# An antibody Fv against an Aggregatibacter UPF0033 protein

The target was a UPF0033 domain-containing protein from Aggregatibacter, possibly a single domain of it. Its binding site combined loop residues with two helical stretches, where hydrophobic side chains lay beside charged ones.

Target sequence: MEYQLDTREYRCPLPLLMTKNAVNTLAPNDVLTVWLATESDIEDFRLFCEAQQLFIDFEDQAQRILKIKKKCE

Starting antibody Fv: VH: EVQLVQSGAEVKKPGESLKISCKGSGYSSTLYYIGWVRQMPGKGLEWMGLILMFSGRAEYSPSFQGQVTISADKSITTAYLQWSSLKASDTAMYYCARVDFDFDPAIVSWGQGTLVTVSS VL: DIVMTQTPLSSPVTLGQPASISCRSSQSLLLNGEYTGLSWLQQRPGQPPRLLIYEASTRASGVPDRFSGSGAGTDFTLKISRVEAEDVGVYYCMQSYQTPFTFGGGTKVEIK

In silico complex, binder last:
Amino acid sequence: MEYQLDTREYRCPLPLLMTKNAVNTLAPNDVLTVWLATESDIEDFRLFCEAQQLFIDFEDQAQRILKIKKKCE
Amino acid sequence: EVQLVQSGAEVKKPGESLKISCKGSGYSSTLYYIGWVRQMPGKGLEWMGLILMFSGRAEYSPSFQGQVTISADKSITTAYLQWSSLKASDTAMYYCARVDFDFDPAIVSWGQGTLVTVSS
Amino acid sequence: DIVMTQTPLSSPVTLGQPASISCRSSQSLLLNGEYTGLSWLQQRPGQPPRLLIYEASTRASGVPDRFSGSGAGTDFTLKISRVEAEDVGVYYCMQSYQTPFTFGGGTKVEIK
């Protein structure tokens, strides 16, 4: 399944919080597309994904899009 | 249990620099911010800014932007608040505070406070 | 910035009587019906602040059940059902919905 999460209207800490809550509902092979707020730092999301054992399947820094997927255990 | 231990009280003169610290401990492995809060004598609480300990990225309240520097050393779980040139109006109690995502951005722990006194 | 307006400024209370503190935010603190970025803090004389209530109504660990929080959106209330001597101090509401986080002006609870 593919899910969308638009954080562009939100400021810190909400984009990370919204992403954390959304990824908790993902099953293996689900993809979460996150639209990043202008003020969000993509590196914070990379570090978040690394700490949460999440895989960034696709990243577009210019359009500020991340696609996040759970790693298989 | 998360604990925040701040550096000791400081007595300084106007124009001097200062760096105070906030060292965290506990069994938390989650992402968190450390915030800094000012309380001027007899006054309420003021949010100064925060730092994401993982990345070291700081964010400031507008009234404090350019007035202080917030930094961190994640290898020793320590955040810092720093002035390059203190003013008498910087006399206050300064608290650090931990904001955990586990509690849906609530301040779950406070440091004991660092009293900074700036006088001629 | 989100403005937090807190009333009353002072609440002198007879021991064992209730106290009620009001807080209003300049905008809704509710995210998608799931998260309310409102907390209540207690600061006893000479001590750092302490978390009492988060998510508007959830008591933090170790907080007595005489403390209760209610409200939604922009209007919030902290109640102390029976004030005890140890409850003396200043109480703050705080929003953690978005940065910069902001506090109410504080309410001093004291025994008369």
């Amino acid at each position: 399944m593919e899910y969308q999460l638009d954080t562009r209207e939100y400021r810190c800490p909400l984009p990370l919080l919204m992403t954390k809550n959304a990824v908790n509902t993902l099953a293996p092979n689900d993809v979460l597309t996150v639209w990043l707020a202008t003020e969000s730092d993509i590196e914070d999301f990379r570090l978040f994904c690394e700490a949460q054992q999440l895989f960034i399947d696709f990243e577009d820094q210019a359009q500020r899009i991340l696609k996040i997927k759970k790693k298989c255990e | 249990e998360v604990q925040l231990v701040q550096s000791g009280a400081e007595v300084k003169k106007p124009g001097e620099s200062l760096k105070i610290s906030c060292k965290g401990s506990g069994y938390s492995s989650t992402l968190y911010y450390i915030g800094w809060v000012r309380q001027m004598p007899g006054k309420g609480l003021e949010w100064m800014g925060l730092i994401l300990m993982f990345s070291g990225r700081a964010e400031y309240s507008p009234s404090f932007q350019g007035q202080v520097t917030i930094s961190a050393d994640k290898s020793i779980t320590t955040a810092y608040l720093q002035w390059s040139s203190l003013k008498a109006s910087d006399t206050a109690m300064y608290y650090c505070a931990r904001v955990d995502f586990d509690f849906d951005p609530a301040i779950v722990s406070w440091g004991q406070g660092t009293l900074v006194t700036v006088s001629s | 910035d989100i403005v937090m307006t807190q009333t009353p400024l002072s609440s002198p209370v007879t021991l064992g009587q209730p106290a009620s503190i009001s807080c209003r935010s300049s905008q809704s603190l509710l995210l998608n019906g799931e998260y309310t970025g409102l907390s209540w803090l207690q600061q006893r004389p000479g001590q750092p602040p302490r978390l009492l209530i988060y998510e508007a109504s959830t008591r933090a660990s170790g907080v007595p059940d005489r403390f209760s929080g209610s409200g939604a959106g922009t209007d919030f209330t902290l109640k102390i059902s029976r004030v005890e001597a140890e409850d003396v101090g200043v109480y703050y509401c705080m929003q953690s919905y978005q940065t910069p986080f902001t506090f109410g002006g504080g309410t001093k609870v004291e025994i008369k």

All structures and binding outcomes here came from a predictive model and were not measured. Residues are numbered sequentially along each chain, not by an antibody scheme. Each mutant was compared with the reference, meaning the best design up to that point, which at first was the starting Fv.

## Hydrophobic contacts with the target helices

Heavy-chain F54, in CDR-H2, rested against target L47 and A51. The change F54M was predicted to leave binding about the same, and was not kept. Methionine still reached L47 but not A51, suggesting that neither the aromatic ring nor the A51 contact was essential.

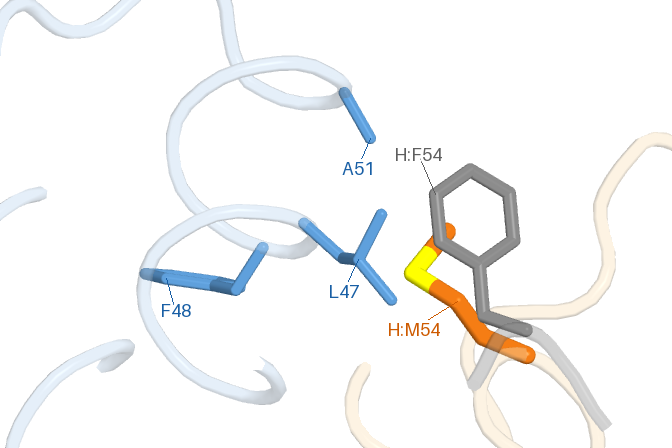
Heavy-chain F54M, with the old side chain in gray, the new one in orange, and target L47, F48 and A51 in blue. Dashes in these pictures mark polar contacts in a single prediction; the text counts only contacts that most of the models share.

Light-chain L31F enlarged a CDR-L1 leucine that touched target Y10, L14 and M18. The model saw neither gain nor loss, so leucine stayed. Phenylalanine met Y10 and M18 but missed L14, and its extra bulk apparently added nothing useful.

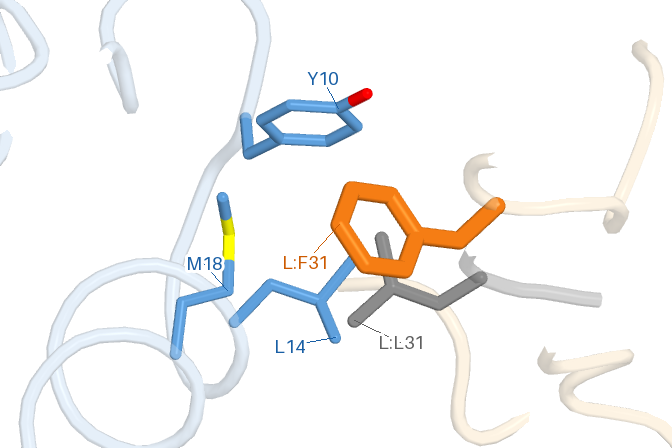
Light-chain L31F beside target Y10, L14 and M18.

Heavy-chain F101E put an acid in CDR-H3, where phenylalanine lay against target L16 and K20 and made a backbone hydrogen bond to K20. Predicted binding was about level, and the reference stood. Glutamate preserved the hydrogen bond and exchanged the packing for a salt bridge to K20, which may have been a roughly even trade.

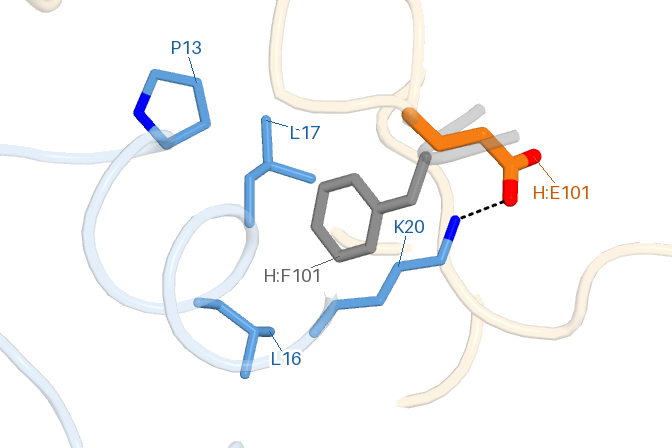
Heavy-chain F101E with target P13, L16, L17 and K20.

Heavy-chain F54L replaced the ring touching target L47 and A51 with a smaller, branched side chain. This mutant was predicted to bind better and became the reference. Leucine contacted target L47 and F48. Its shape probably suited this helical surface, since neither phenylalanine nor methionine had engaged F48.

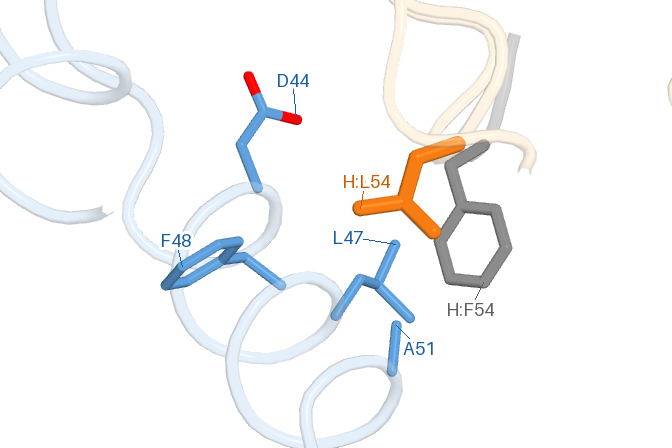
Heavy-chain F54L with target D44, L47, F48 and A51.

## Around target Y10 and P13

In CDR-L1, light-chain N32D turned an amide that hydrogen-bonded to target Y10 into an acid. It made little difference to predicted binding and was set aside. Aspartate had no lasting target contact, while light-chain Y35 picked up contacts with target L14 and L17. Either the hydrogen bond mattered little or that packing compensated.

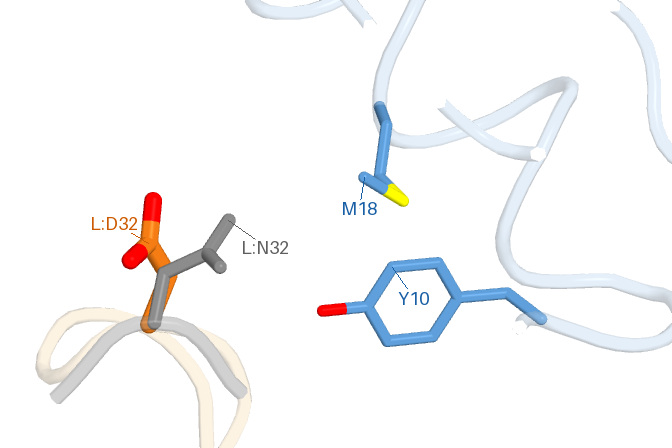
Light-chain N32D with target Y10 and M18.

Heavy-chain P105N changed a CDR-H3 proline that leaned on target L17. By the model, the mutant was about as likely to bind, and proline was retained. Asparagine touched target P13 and L17, although light-chain N32 lost its hydrogen bond to target Y10. The rigid ring seemed dispensable at this position.

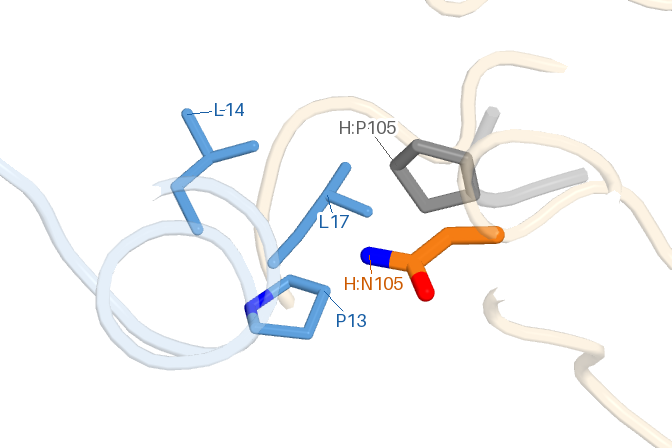
Heavy-chain P105N near target P13, L14 and L17.

Light-chain F101V shortened the CDR-L3 residue that sat against target P13. The result was a predicted loss, so phenylalanine stayed. Valine made no consistent contact with the target. Aromatic faces often pack well against proline rings, and valine was probably too short to substitute.

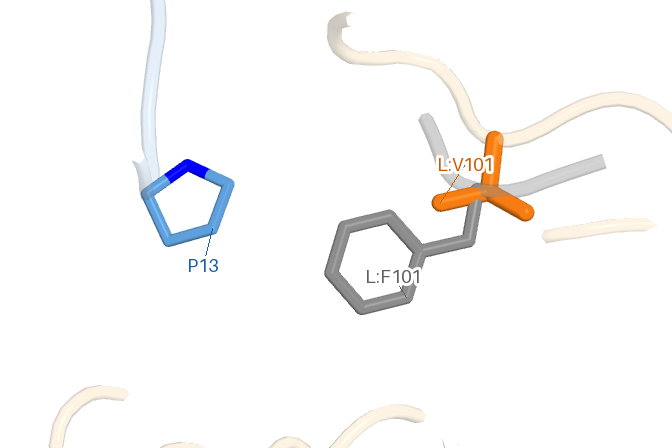
Light-chain F101V and target P13.

## The acidic patch facing CDR-H2

Heavy-chain S55R introduced a long, positive side chain where serine hydrogen-bonded to target D44. The change was predicted to impair binding and was dropped. Arginine formed salt bridges with target D41 and D44 and touched E43 and L47. However, heavy-chain R57 lost its own bridge to D41, and light-chain contacts with target Y10 and R11 were lost. The two arginines may have competed for one acidic patch, so that new contacts came at the expense of existing ones.

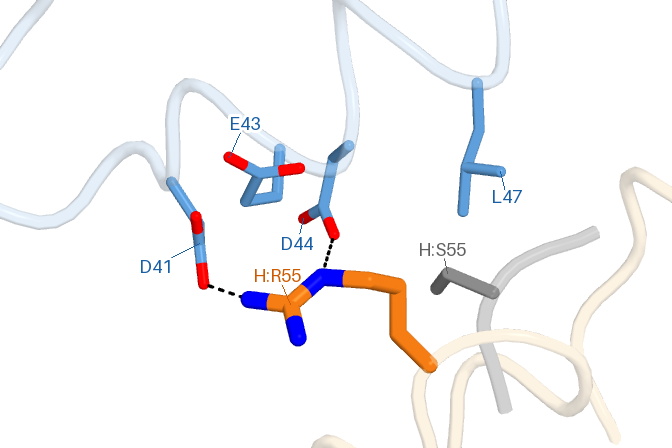
Heavy-chain S55R with target D41, E43, D44 and L47.

Heavy-chain R57Y replaced the arginine that packed against target D41 and D44 and formed salt bridges with both. This mutant was predicted to bind worse, leaving the reference in place. Its modelled arrangement was too uncertain to read new contacts from. Losing the positive charge opposite two acids was a plausible cause, but one inferred from chemistry alone.

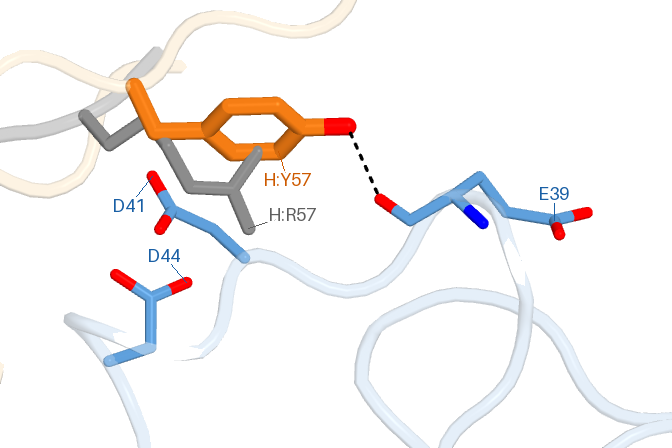
Heavy-chain R57Y with target E39, D41 and D44.

## The helical surfaces around target L14 and L47

Light-chain G37F added a large ring at a CDR-L1 glycine that had no regular contact with the target. It gave a predicted gain and joined heavy-chain F54L in the reference. Phenylalanine reached target L14, and covering that hydrophobic side chain probably outweighed the loss of the hydrogen bond between light-chain N32 and target Y10.

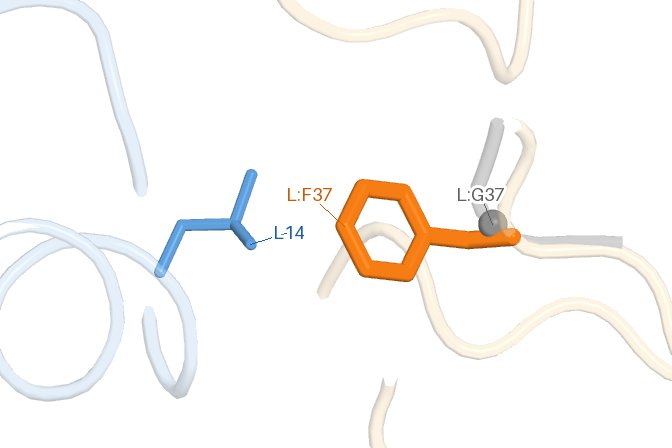
Light-chain G37F beside target L14.

Heavy-chain L54E placed a negative charge where leucine nestled against target L47 and F48. The mutant was far less likely to bind, by the model, and was discarded. Glutamate retained only the L47 contact. Methionine had also touched only L47 yet had matched phenylalanine, so the large penalty more likely came from pressing a charge against a hydrophobic surface, perhaps with repulsion from nearby target acids.

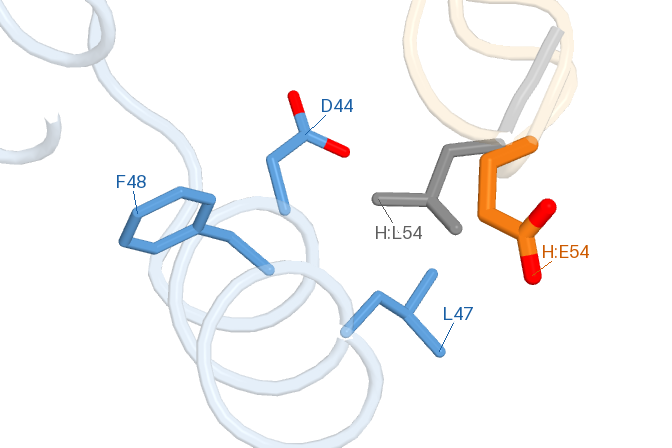
Heavy-chain L54E with target D44, L47 and F48.

Light-chain F101L exchanged the ring on target P13 for leucine. The model predicted weaker binding, and the change was not carried forward. Like valine, leucine failed to stay in contact with the target. Hydrophobicity alone therefore seemed insufficient, and the reach or flat face of phenylalanine probably mattered.

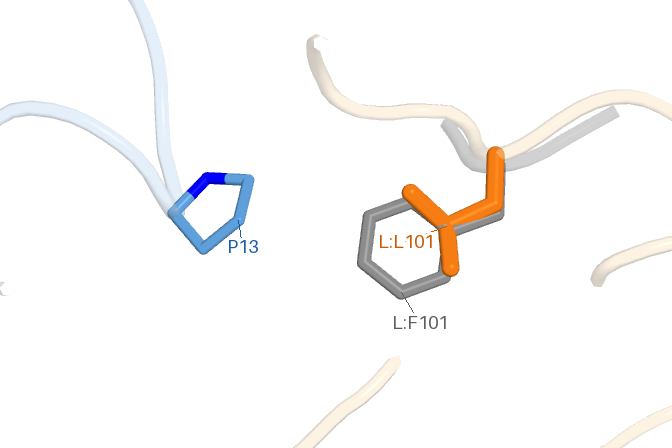
Light-chain F101L and target P13.

In CDR-H3, heavy-chain D104M replaced an aspartate that had no persistent partner on the target. It was predicted to improve binding and entered the reference. Methionine lay along target L17, M18 and N21. Heavy-chain L31 and L52 also gained contact with target L16, while heavy-chain P105 left L17. A flexible, nonpolar side chain likely suited this largely hydrophobic helix face better than a short, charged one.

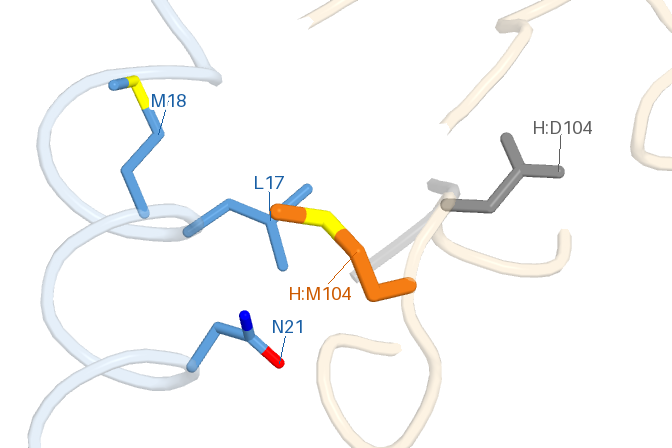
Heavy-chain D104M with target L17, M18 and N21.

## CDR-L3 and CDR-H2

Light-chain P100N altered a CDR-L3 proline that only grazed target R11. The predicted loss was large, and proline stayed. Asparagine brushed R11 just as lightly, so the local contacts did not explain the result. Farther away, heavy-chain F101 lost its backbone hydrogen bond to target K20, and heavy-chain M104 lost target L17 and N21. Proline may have held CDR-L3 in a shape that helped seat the whole Fv.

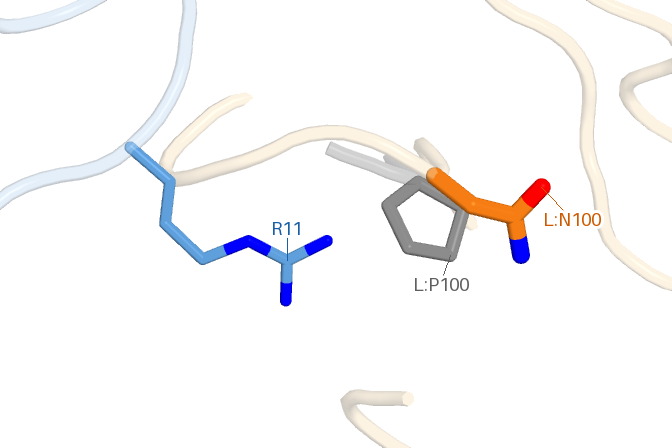
Light-chain P100N near target R11.

Heavy-chain L54K put a positive charge in place of the leucine contacting target L47 and F48. The mutant was predicted to bind far worse and was not kept. Lysine touched only L47, and heavy-chain L31 and L52 both lost contact with target L16. Because charges of either sign fared so poorly here, the cost of removing a charged group from water was a likelier shared explanation than repulsion from the target's acids.

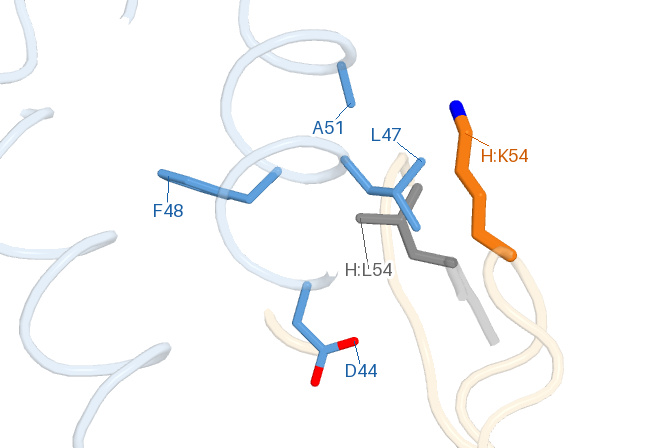
Heavy-chain L54K with target D44, L47, F48 and A51.

## The whole interface

The best design combined heavy-chain F54L and D104M with light-chain G37F. It was predicted to bind far better than the starting Fv, although confidence in its modelled interface was only moderate.

Final Fv: VH: EVQLVQSGAEVKKPGESLKISCKGSGYSSTLYYIGWVRQMPGKGLEWMGLILMLSGRAEYSPSFQGQVTISADKSITTAYLQWSSLKASDTAMYYCARVDFDFMPAIVSWGQGTLVTVSS VL: DIVMTQTPLSSPVTLGQPASISCRSSQSLLLNGEYTFLSWLQQRPGQPPRLLIYEASTRASGVPDRFSGSGAGTDFTLKISRVEAEDVGVYYCMQSYQTPFTFGGGTKVEIK

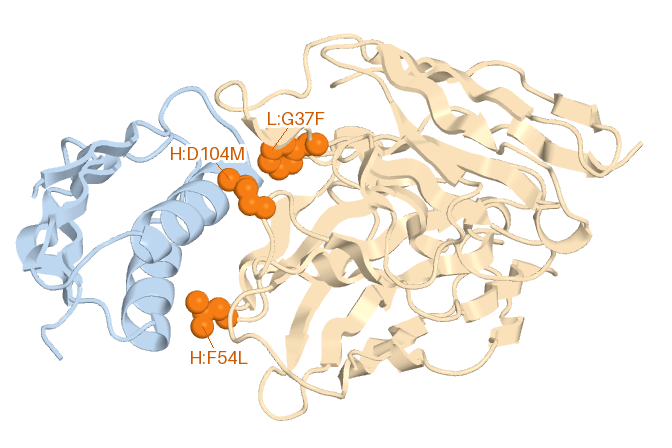
The final complex, with the target in pale blue, the Fv in pale orange, and the side chains from heavy-chain F54L and D104M and light-chain G37F as orange spheres.

The predictions favored well-fitted hydrophobic side chains on both target helices: leucine at heavy-chain 54 against target L47 and F48, methionine at heavy-chain 104 along target L17, M18 and N21, and phenylalanine at light-chain 37 over target L14 and L17. Around target R11 to P13, they favored an aromatic ring at light-chain 101 and proline at light-chain 100. Neighboring light-chain T99 hydrogen-bonded to target R11 and C12, but its contribution was not tested. At the acidic patch of target D41 and D44, the preferred pairing was arginine at heavy-chain 57 with a small hydrogen-bonding serine at heavy-chain 55.

Light-chain 31 and 32 and heavy-chain 101 and 105 each tolerated the one alternative tried. The predictions argued against a charge of either sign at heavy-chain 54, a second arginine at heavy-chain 55, tyrosine in place of heavy-chain R57, and smaller aliphatic residues at light-chain 101. They also favored keeping light-chain P100, however little of the target it touched.